A binder for the HigA family addiction module antidote protein, a bacterial antitoxin, faces a site of mixed chemistry. Aliphatic side chains on the helices lie among carboxylates, amides and hydroxyls, and covering the nonpolar surface risks stripping water from polar groups that then need new partners. All structures and binding effects described here are computed, and none is measured in the laboratory.

The target sequence: MTRMHNPPHPGETLREDVLPALGLNVTAAAEQLRVTRAALSRVLNGRAAISPEMALRIEGWLGIENGGRADTWLSQQAAYDLWKARKAGAPKVTKASIAQSTSAA

The starting binder, a nanobody: QVQLQESGGGLVQAGGSLRLSCAASGYTYSINYTGWYRQAPGKEREFVAAIWRSGSTSYADSVKGRFTISRDNAKNTVYLQMNSLKPEDTAVYYCAAIATIGGLVARYWGQGTQVTVSS

In silico complex, binder last:
């Protein structure tokens, strides 16, 4: 049996799961979050990242007991961005030479 | 991770009742939300009902007044009581959970349980 456990883009989670669970369309959700519909729509469709300000709005909106913690939503965005960046190919860098401490005495 | 197992589906006559169960295991303390969705043949999956960690509930308009979602925290199980069933309620019913594990929000699905309402 296959189970889905990979995190989606955080905007997708808001669009596909959170809004329906609250019984809200985009317009009503934007009104509650005190943002423009356009701003929310960009996040929901993955065209904008969840900013710290938006994360704080989500925290106040859902409550921490309902998974609204701002740091959680920011962490989800960062995890998605990193996964996407790795898929595009890691930048080439020179590995740092970490000095091994050797006693001069 | 979270594993979800639905049960309680079956065949029932219109006007009848069924109770679906969604038993959760694994990181169940991390679940923020459990919801029920359904998918009829040839249709897209649609939201049915949800219960949040706080205990708040929500329902699709098509099921309000007929379906009730509830939770037994001791059993890590969410229930969907379906009353006054109609042939239009025929679908595979899936439970889903949104959980935060290690700072990551993830969605988990059960395997689904068939509900068939005959006229």
């Amino acid at each position: 049996m296959t189970r889905m456990h990979n995190p989606p883009h955080p905007g997708e989670t808001l669009r596909e799961d959170v809004l329906p669970a609250l019984g809200l369309n985009v317009t009503a959700a934007a009104e509650q979050l005190r943002v423009t519909r356009a701003a929310l729509s960009r996040v929901l469709n993955g065209r904008a990242a969840i900013s710290p300000e938006m994360a704080l709005r989500i925290e106040g909106w859902l409550g921490i007991e309902n998974g609204g913690r701002a740091d959680t939503w920011l962490s989800q965005q960062a995890a998605y961005d990193l996964w996407k960046a790795r898929k595009a190919g890691a930048p080439k860098v020179t590995k740092a030479s970490i000095a091994q401490s050797t006693s001069a005495a | 991770q979270v594993q979800l197992q639905e049960s309680g589906g079956g065949l029932v006559q219109a006007g009848g009742s069924l109770r679906l169960s969604c038993a959760a295991s694994g990181y169940t303390y991390s679940i923020n939300y459990t919801g029920w969705y359904r998918q009829a043949p040839g249709k897209e999956r649609e939201f049915v009902a949800a219960i949040w960690r706080s205990g708040s509930t929500s329902y699709a308009d098509s099921v309000k007044g007929r379906f009730t979602i509830s939770r037994d925290n001791a059993k890590n199980t969410v229930y969907l009581q379906m009353n006054s069933l109609k042939p239009e309620d025929t679908a595979v019913y899936y439970c889903a959970a949104i959980a935060t594990i290690g700072g990551l929000v993830a969605r988990y699905w059960g395997q689904g349980t068939q509900v068939t309402v005959s006229s």

Numbering runs sequentially along each chain and follows no antibody scheme. Each trial is compared with the parent, the best design so far, which is initially the starting binder.

The first trial puts phenylalanine in place of Trp52, a residue of the binder's CDR2 that rests against target Ala21, Leu22 and Asn66. The variant shows reduced predicted binding. It cannot be placed reliably on the target, so its contacts are unknown, but the smaller ring may cover too little of this surface.

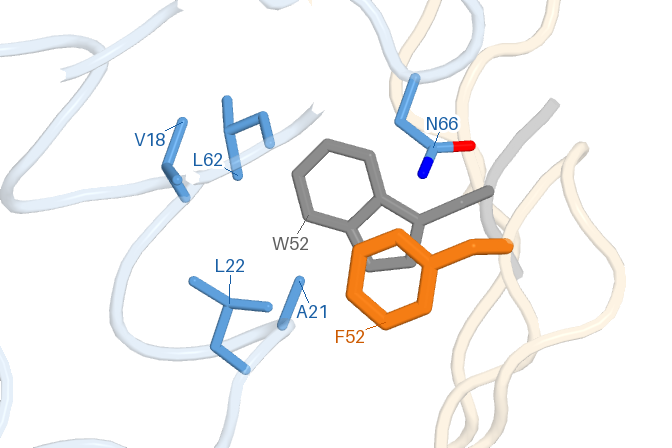
Phenylalanine (orange) in place of binder Trp52 (gray), with target Val18, Ala21, Leu22, Leu62 and Asn66 in blue. Only one of the repeated predictions is pictured each time, with dashes for its possible hydrogen bonds; the description keeps to bonds found in a majority of the models.

The second trial again has phenylalanine in place of Trp52, now with serine in place of Thr100, a CDR3 residue that lies against target Thr72. In short, binding is predicted to be worse. Again no dependable arrangement emerges. The change at position 52 is unfavorable by itself, so little can be inferred about the serine.

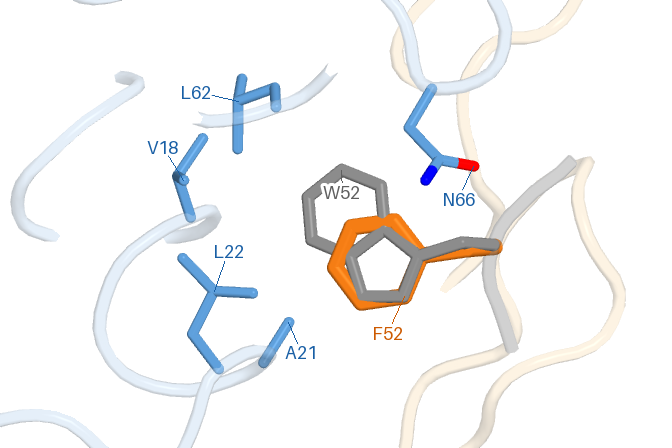
Phenylalanine in place of binder Trp52, near target Ala21, Leu22 and Asn66.

The third trial alters CDR3, with proline in place of Ile98 and asparagine in place of Val105. The isoleucine touches target Asp17, and the valine's backbone forms a hydrogen bond with target Gln76. Predicted affinity declines, and the geometry of the complex is uncertain. Proline might distort the loop and asparagine might be costly to bury, but their effects cannot be separated.

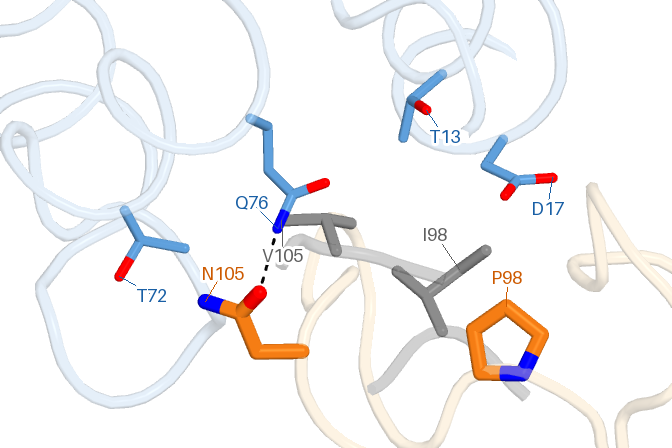
Asparagine in place of binder Val105 and proline in place of Ile98, with target Thr13, Asp17, Thr72 and Gln76.

The fourth trial has leucine in place of Ser58, which hydrogen-bonds to the backbone of target Ala21, and serine in place of Leu104, which leans on target Gln76. The pair is predicted to be detrimental to binding, and the starting binder remains the parent. No trustworthy placement is found, though losing either the hydrogen bond or the nonpolar contact could be responsible.

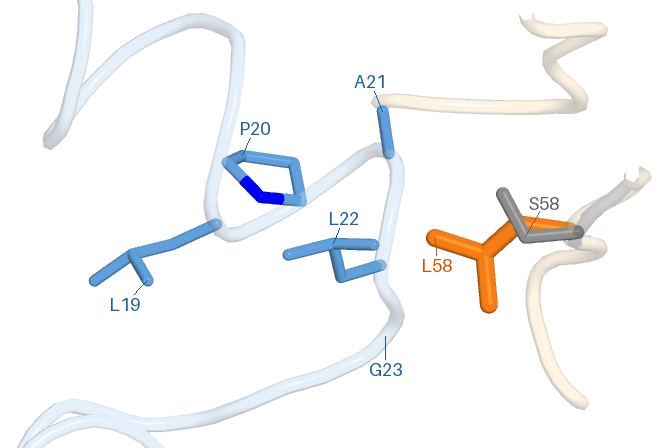
Leucine in place of binder Ser58, overlaid on the parent's pose beside target Pro20, Ala21, Leu22 and Gly23.

The fifth trial puts asparagine in place of Ser58 in CDR2 and phenylalanine in place of Val105 in CDR3, where the old residues offer hydrogen bonds to target Ala21 and Gln76, respectively. With these changes, the target is predicted to be engaged far better than by the parent, and both are carried forward.

Phe105 keeps the backbone bond and lays its ring against target Thr13, Thr72, Trp73 and Gln76, while Asn58 meets target Leu22. Elsewhere, binder Tyr33 settles against target Asp17 and bonds to its backbone, and binder Leu104 reaches target Ser75. The ring plausibly fills space that valine leaves empty, although this trial cannot divide the credit between the changes.

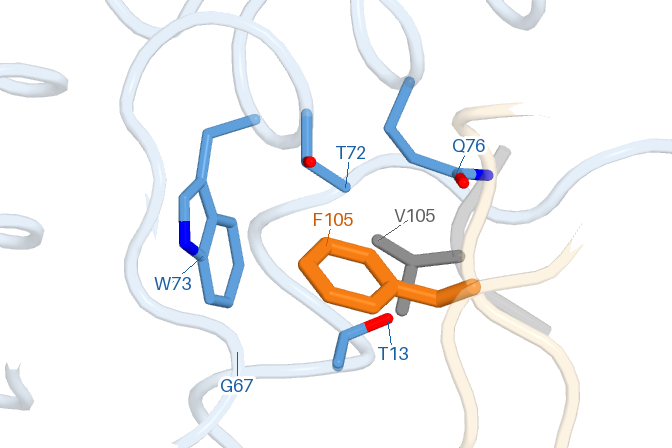
Phenylalanine in place of binder Val105, among target Thr13, Gly67, Thr72, Trp73 and Gln76.

The sixth trial puts arginine in place of Phe105, the ring now seated by target Thr13 and Trp73. This variant shows reduced binding in the prediction. Arginine still lies along target Thr72, Trp73 and Gln76 and hydrogen-bonds to Thr72, Gln76 and the Gly67 backbone, but it loses Thr13. The new bonds probably fail to repay the cost of removing a ring and partly burying a charge.

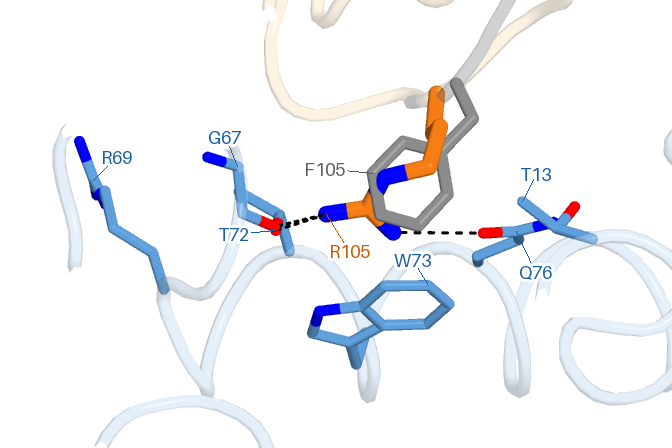
Arginine in place of binder Phe105, with target Thr13, Gly67, Thr72, Trp73 and Gln76.

The seventh trial has leucine in place of Ile98, the CDR3 residue against target Asp17. Computed affinity improves, and this variant becomes the parent. Leucine retains Asp17 and also reaches target Thr13. Binder Tyr33 adds a hydrogen bond to the Asp17 side chain, and binder Trp52 gains contact with target Val18. Since the two residues are isomers, the advantage probably comes from shape, with the branch set farther from the backbone.

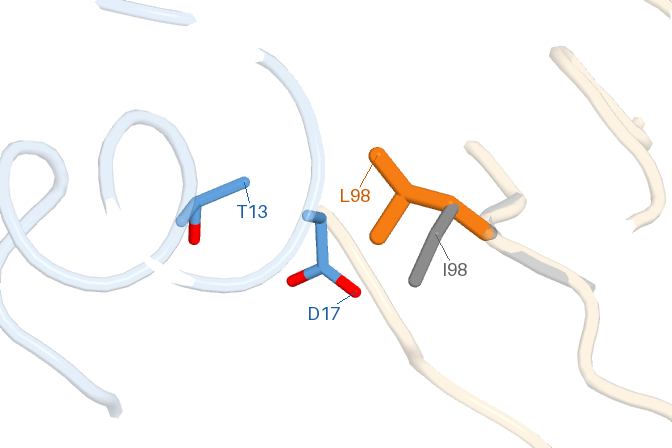
Leucine in place of binder Ile98, beside target Thr13 and Asp17.

The eighth trial puts phenylalanine in place of Trp52 in this parent, where tryptophan touches target Val18, Ala21, Leu22 and Asn66 and hydrogen-bonds to the Ala21 backbone. The change is expected to be detrimental to binding. Phenylalanine loses Val18 and the hydrogen bond while keeping the other contacts, which suggests that both the reach of the indole and its NH donor matter.

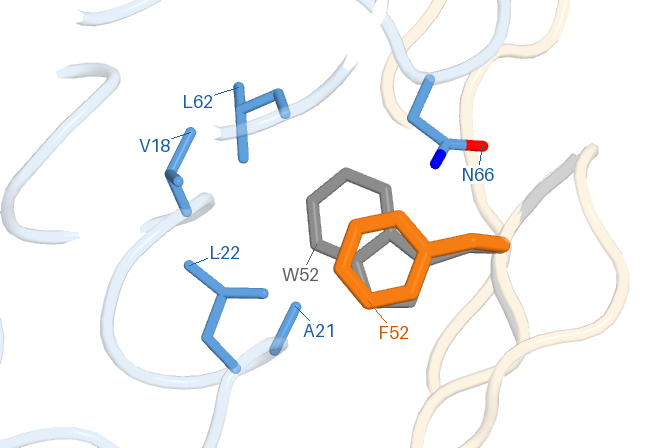
Phenylalanine in place of binder Trp52, among target Val18, Ala21, Leu22 and Asn66.

The ninth trial combines serine in place of Thr100 with threonine in place of Gly103. Both CDR3 residues only graze target Thr72, and the glycine also brushes Ser75. The modelled variant engages the target less well than the parent does. Both new side chains remain marginal, while binder Trp52 gains target Leu62 and binder Leu104 gains target Gln76. These contacts do not explain the decline.

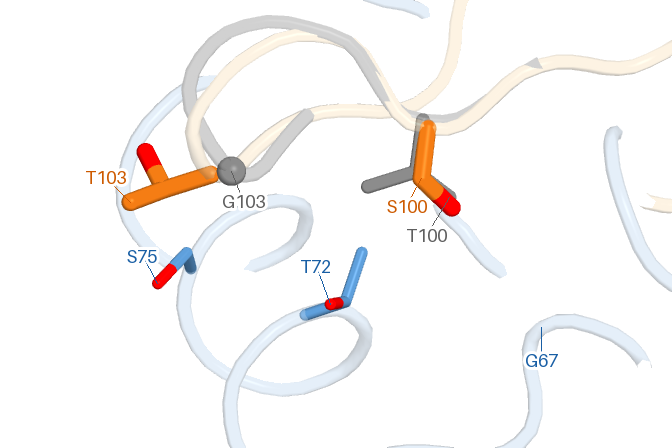
Threonine in place of binder Gly103 and serine in place of Thr100, near target Gly67, Thr72 and Ser75.

The tenth trial pairs serine in place of Thr100 with serine in place of Asn58, which in this parent touches target Ala21 and Leu22 and hydrogen-bonds to the Leu22 backbone. The variant shows weaker predicted binding. Ser58 bonds to the Ala21 backbone instead and fits closely only against Leu22, while Ser100 stays peripheral. Asparagine may suit this stretch better, but either change could contribute.

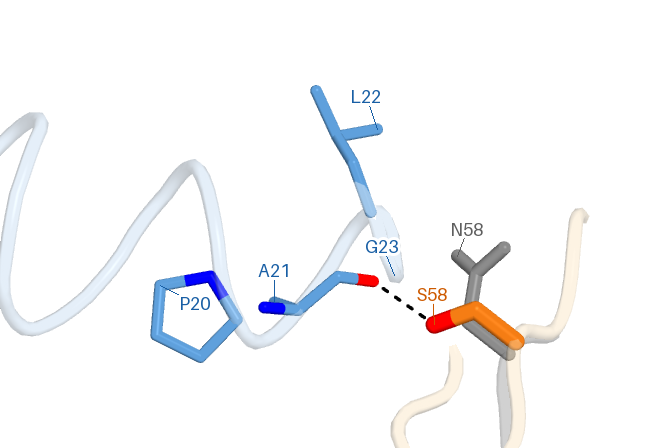
Serine in place of binder Asn58, beside target Pro20, Ala21, Leu22 and Gly23.

The eleventh trial puts alanine in place of Tyr108, a CDR3 residue with no persistent target contact. In brief, the prediction is for about the same binding, and the parent is kept. Alanine makes no lasting contact either, consistent with a position outside the working interface.

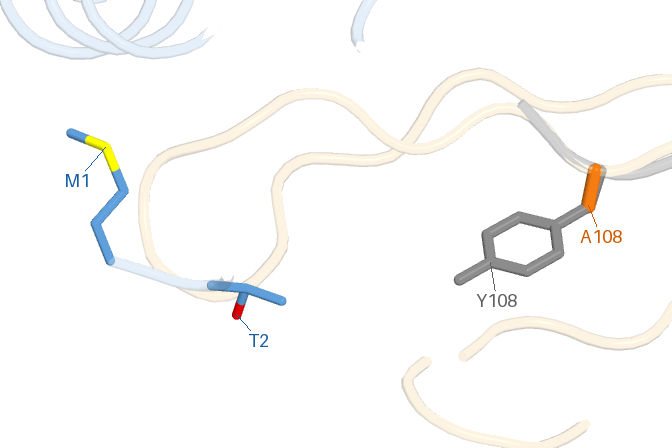
Alanine in place of binder Tyr108, with target Met1 and Thr2.

The twelfth trial has asparagine in place of Arg53 and glutamine in place of Ser54. Both CDR2 residues lie against target Glu65 and bond through their backbones to target Asn66, which the serine hydroxyl also engages. Predicted affinity declines sharply. Asn53 bonds to the Glu65 backbone but gives up arginine's contacts, while Gln54 touches and hydrogen-bonds to both target residues. Loss of positive charge near the glutamate, or crowding at position 54, may outweigh those bonds.

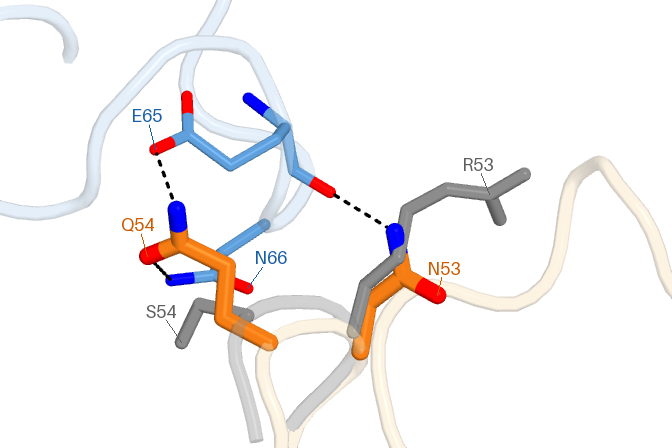
Glutamine in place of binder Ser54 and asparagine in place of Arg53, with target Glu65 and Asn66.

The thirteenth trial puts glutamate in place of Arg53 alone, next to target Glu65. Relative to the parent, this is predicted to be detrimental to binding. The contact with Glu65 and the backbone bond to target Asn66 both persist, so the likely cause is electrostatic, with one carboxylate now beside another.

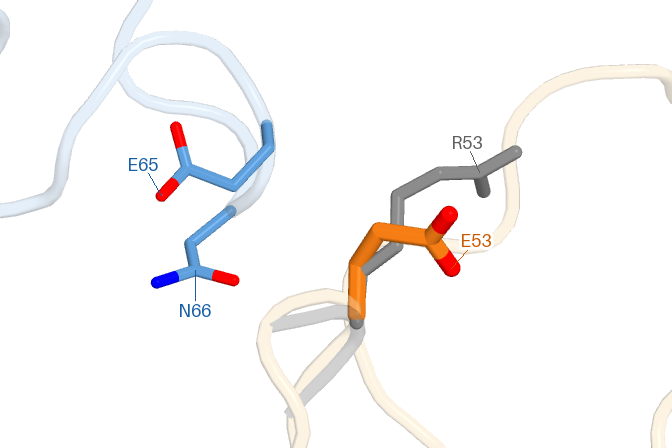
Glutamate in place of binder Arg53, beside target Glu65 and Asn66.

The fourteenth trial has leucine in place of Asn58, the binder's partner for the backbone of target Leu22. With leucine there, the target is predicted to be engaged far worse than by the parent. The new side chain touches target Ala21, Leu22 and Gly23 but cannot form a hydrogen bond. As the residues are similar in size, the penalty probably comes from covering polar backbone without satisfying it.

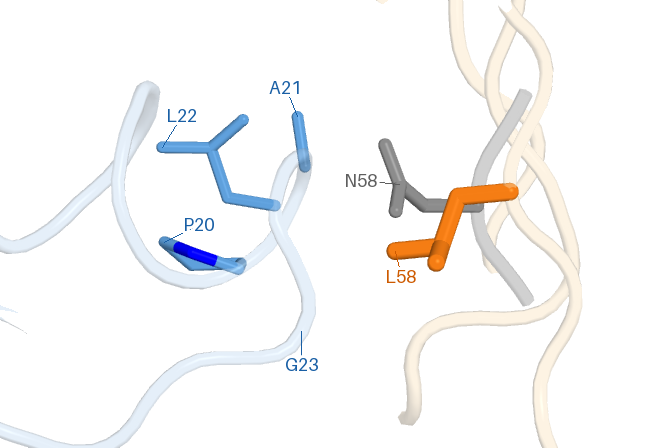
Leucine in place of binder Asn58, near target Pro20, Ala21, Leu22 and Gly23.

The fifteenth trial puts leucine in place of Thr100, which only skims target Thr72. The variant shows greatly reduced binding in the calculation. Leucine's contact with Thr72 is just as slight, so direct contacts do not account for the loss. Threonine may instead help to shape CDR3.

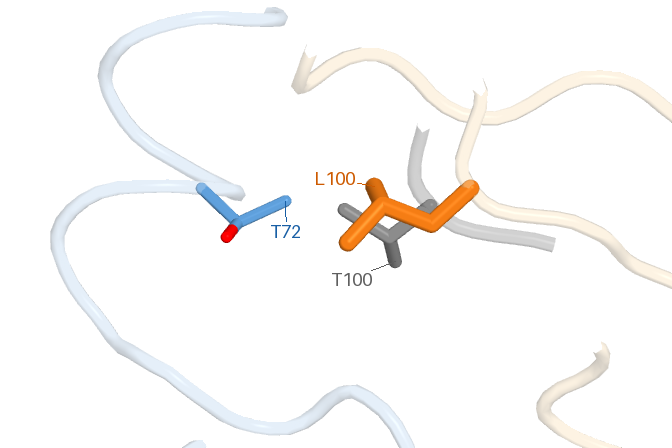
Leucine in place of binder Thr100, beside target Thr72.

The sixteenth trial combines isoleucine in place of Asn32 with glutamine in place of Phe105. The asparagine, in CDR1, touches target Asn66 and Gly67 and bonds to the Gly67 backbone, while the ring meets target Thr13, Thr72, Trp73 and Gln76. In short, far worse binding is expected. Ile32 keeps its neighbors but loses the hydrogen bond. Gln105 retains its backbone bond but no longer fits against Thr13 or Gln76. Either loss could matter.

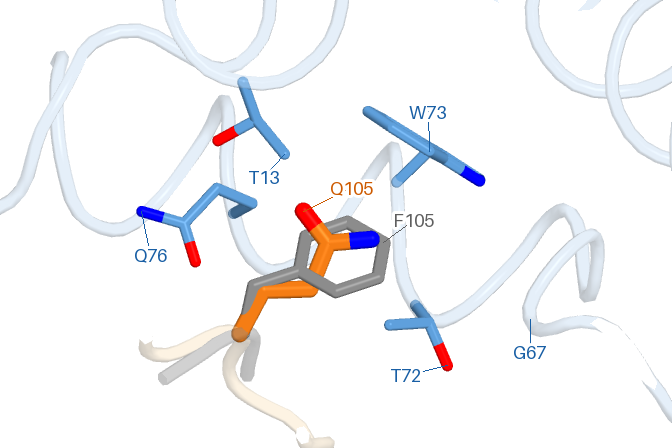
Glutamine in place of binder Phe105, among target Thr13, Thr72, Trp73 and Gln76.

The seventeenth trial puts phenylalanine in place of Leu104, which rests on target Ser75 and Ala79. Computed affinity holds roughly steady, and the parent stays. The ring adds target Gln76, but binder Tyr33 loses its bond to the target Asp17 side chain and binder Trp52 loses target Val18. The gain and the losses may cancel.

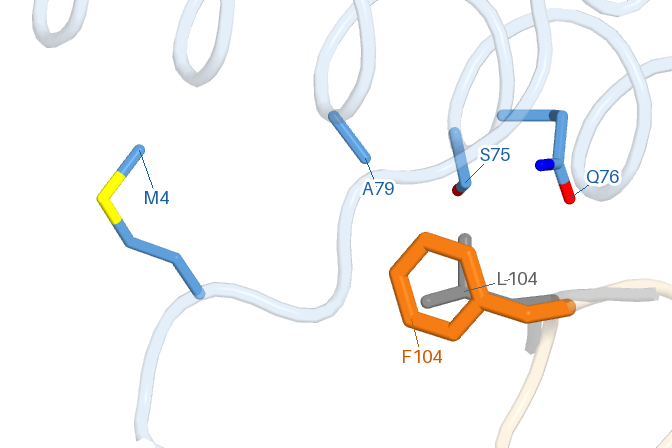
Phenylalanine in place of binder Leu104, with target Met4, Ser75, Gln76 and Ala79.

The eighteenth trial has alanine in place of Tyr33 and serine in place of Phe105. The CDR1 tyrosine hydrogen-bonds to target Asp17 and lies against it and Ala21, while the phenylalanine spans the surface around target Thr13 and Trp73. Together the changes are predicted to be highly detrimental to binding. Ala33 has no stable contact, Ser105 keeps only its backbone bond to target Gln76, and binder Leu98 loses Thr13 and Asp17. Removing both rings probably loosens the surrounding interface too.

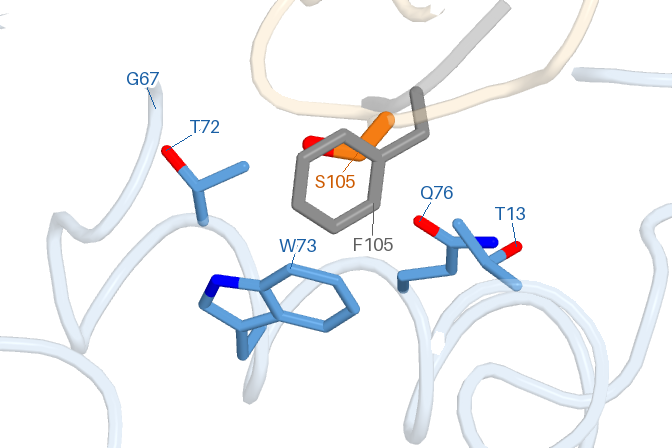
Serine in place of binder Phe105, near target Thr13, Thr72, Trp73 and Gln76.

The nineteenth trial puts asparagine in place of Thr100, at the fringe of target Thr72. In the model, the target is engaged less well than by the parent. Asparagine gains a hydrogen bond to Thr72, so the contacts leave the result unexplained. Like leucine and serine, it lacks threonine's beta branch, which may support the loop.

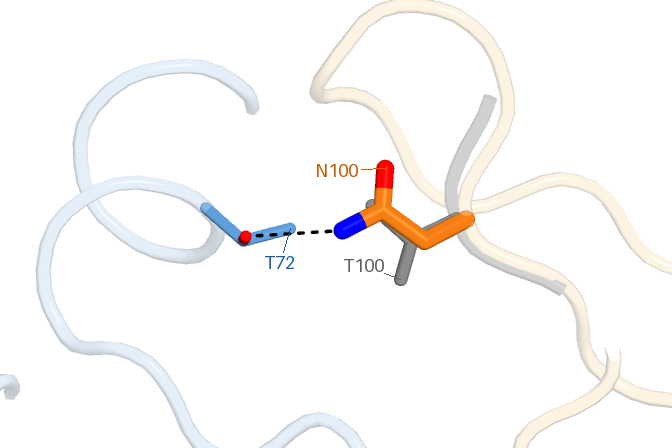
Asparagine in place of binder Thr100, beside target Thr72.

The best design overall is that of the seventh trial, with asparagine in place of Ser58, leucine in place of Ile98 and phenylalanine in place of Val105. It is predicted to bind far better than the starting binder, and its interface is modelled with confidence.

Its sequence: QVQLQESGGGLVQAGGSLRLSCAASGYTYSINYTGWYRQAPGKEREFVAAIWRSGSTNYADSVKGRFTISRDNAKNTVYLQMNSLKPEDTAVYYCAALATIGGLFARYWGQGTQVTVSS

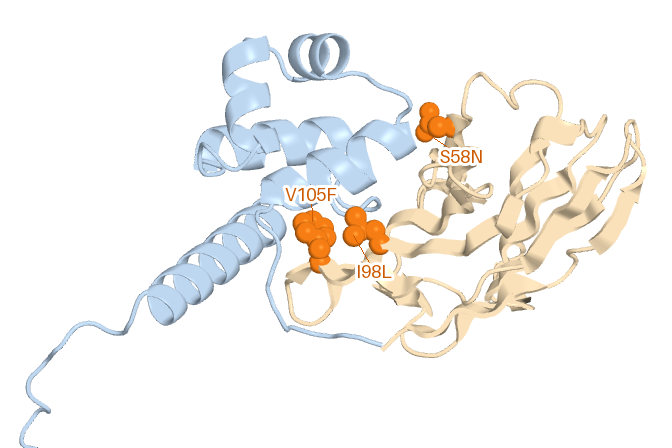
The whole final complex, with the target pale blue, the binder pale orange and side chains that differ from the start as orange spheres.

Against this target, the predictions favor aromatic side chains supported by well-placed polar ones. Binder position 105 is best served by phenylalanine against target Thr13, Thr72, Trp73 and Gln76, and position 52 by tryptophan over target Val18, Ala21 and Leu22. Leucine at 98 spans target Thr13 and Asp17, and asparagine at 58 gives the target's Leu22 backbone a partner. Arginine at 53 suits the neighboring target Glu65, and threonine at 100 is preferred despite its slight contact. Binder Asn32, Tyr33 and Ser54 supply hydrogen bonds that seem worth keeping, although each is changed only in combination. Binder Phe47, on target Pro20 and Ala21, and binder Arg107, in a salt bridge with target Asp17, are untested.

The predictions tolerate phenylalanine at binder position 104 and alanine at 108. They disfavor a smaller ring at 52, a negative charge at 53, leucine at 58, a larger residue at 100 and a charged or probably any polar side chain at 105. An added hydrogen bond is no assurance of better predicted binding, especially when it comes at the expense of close nonpolar packing.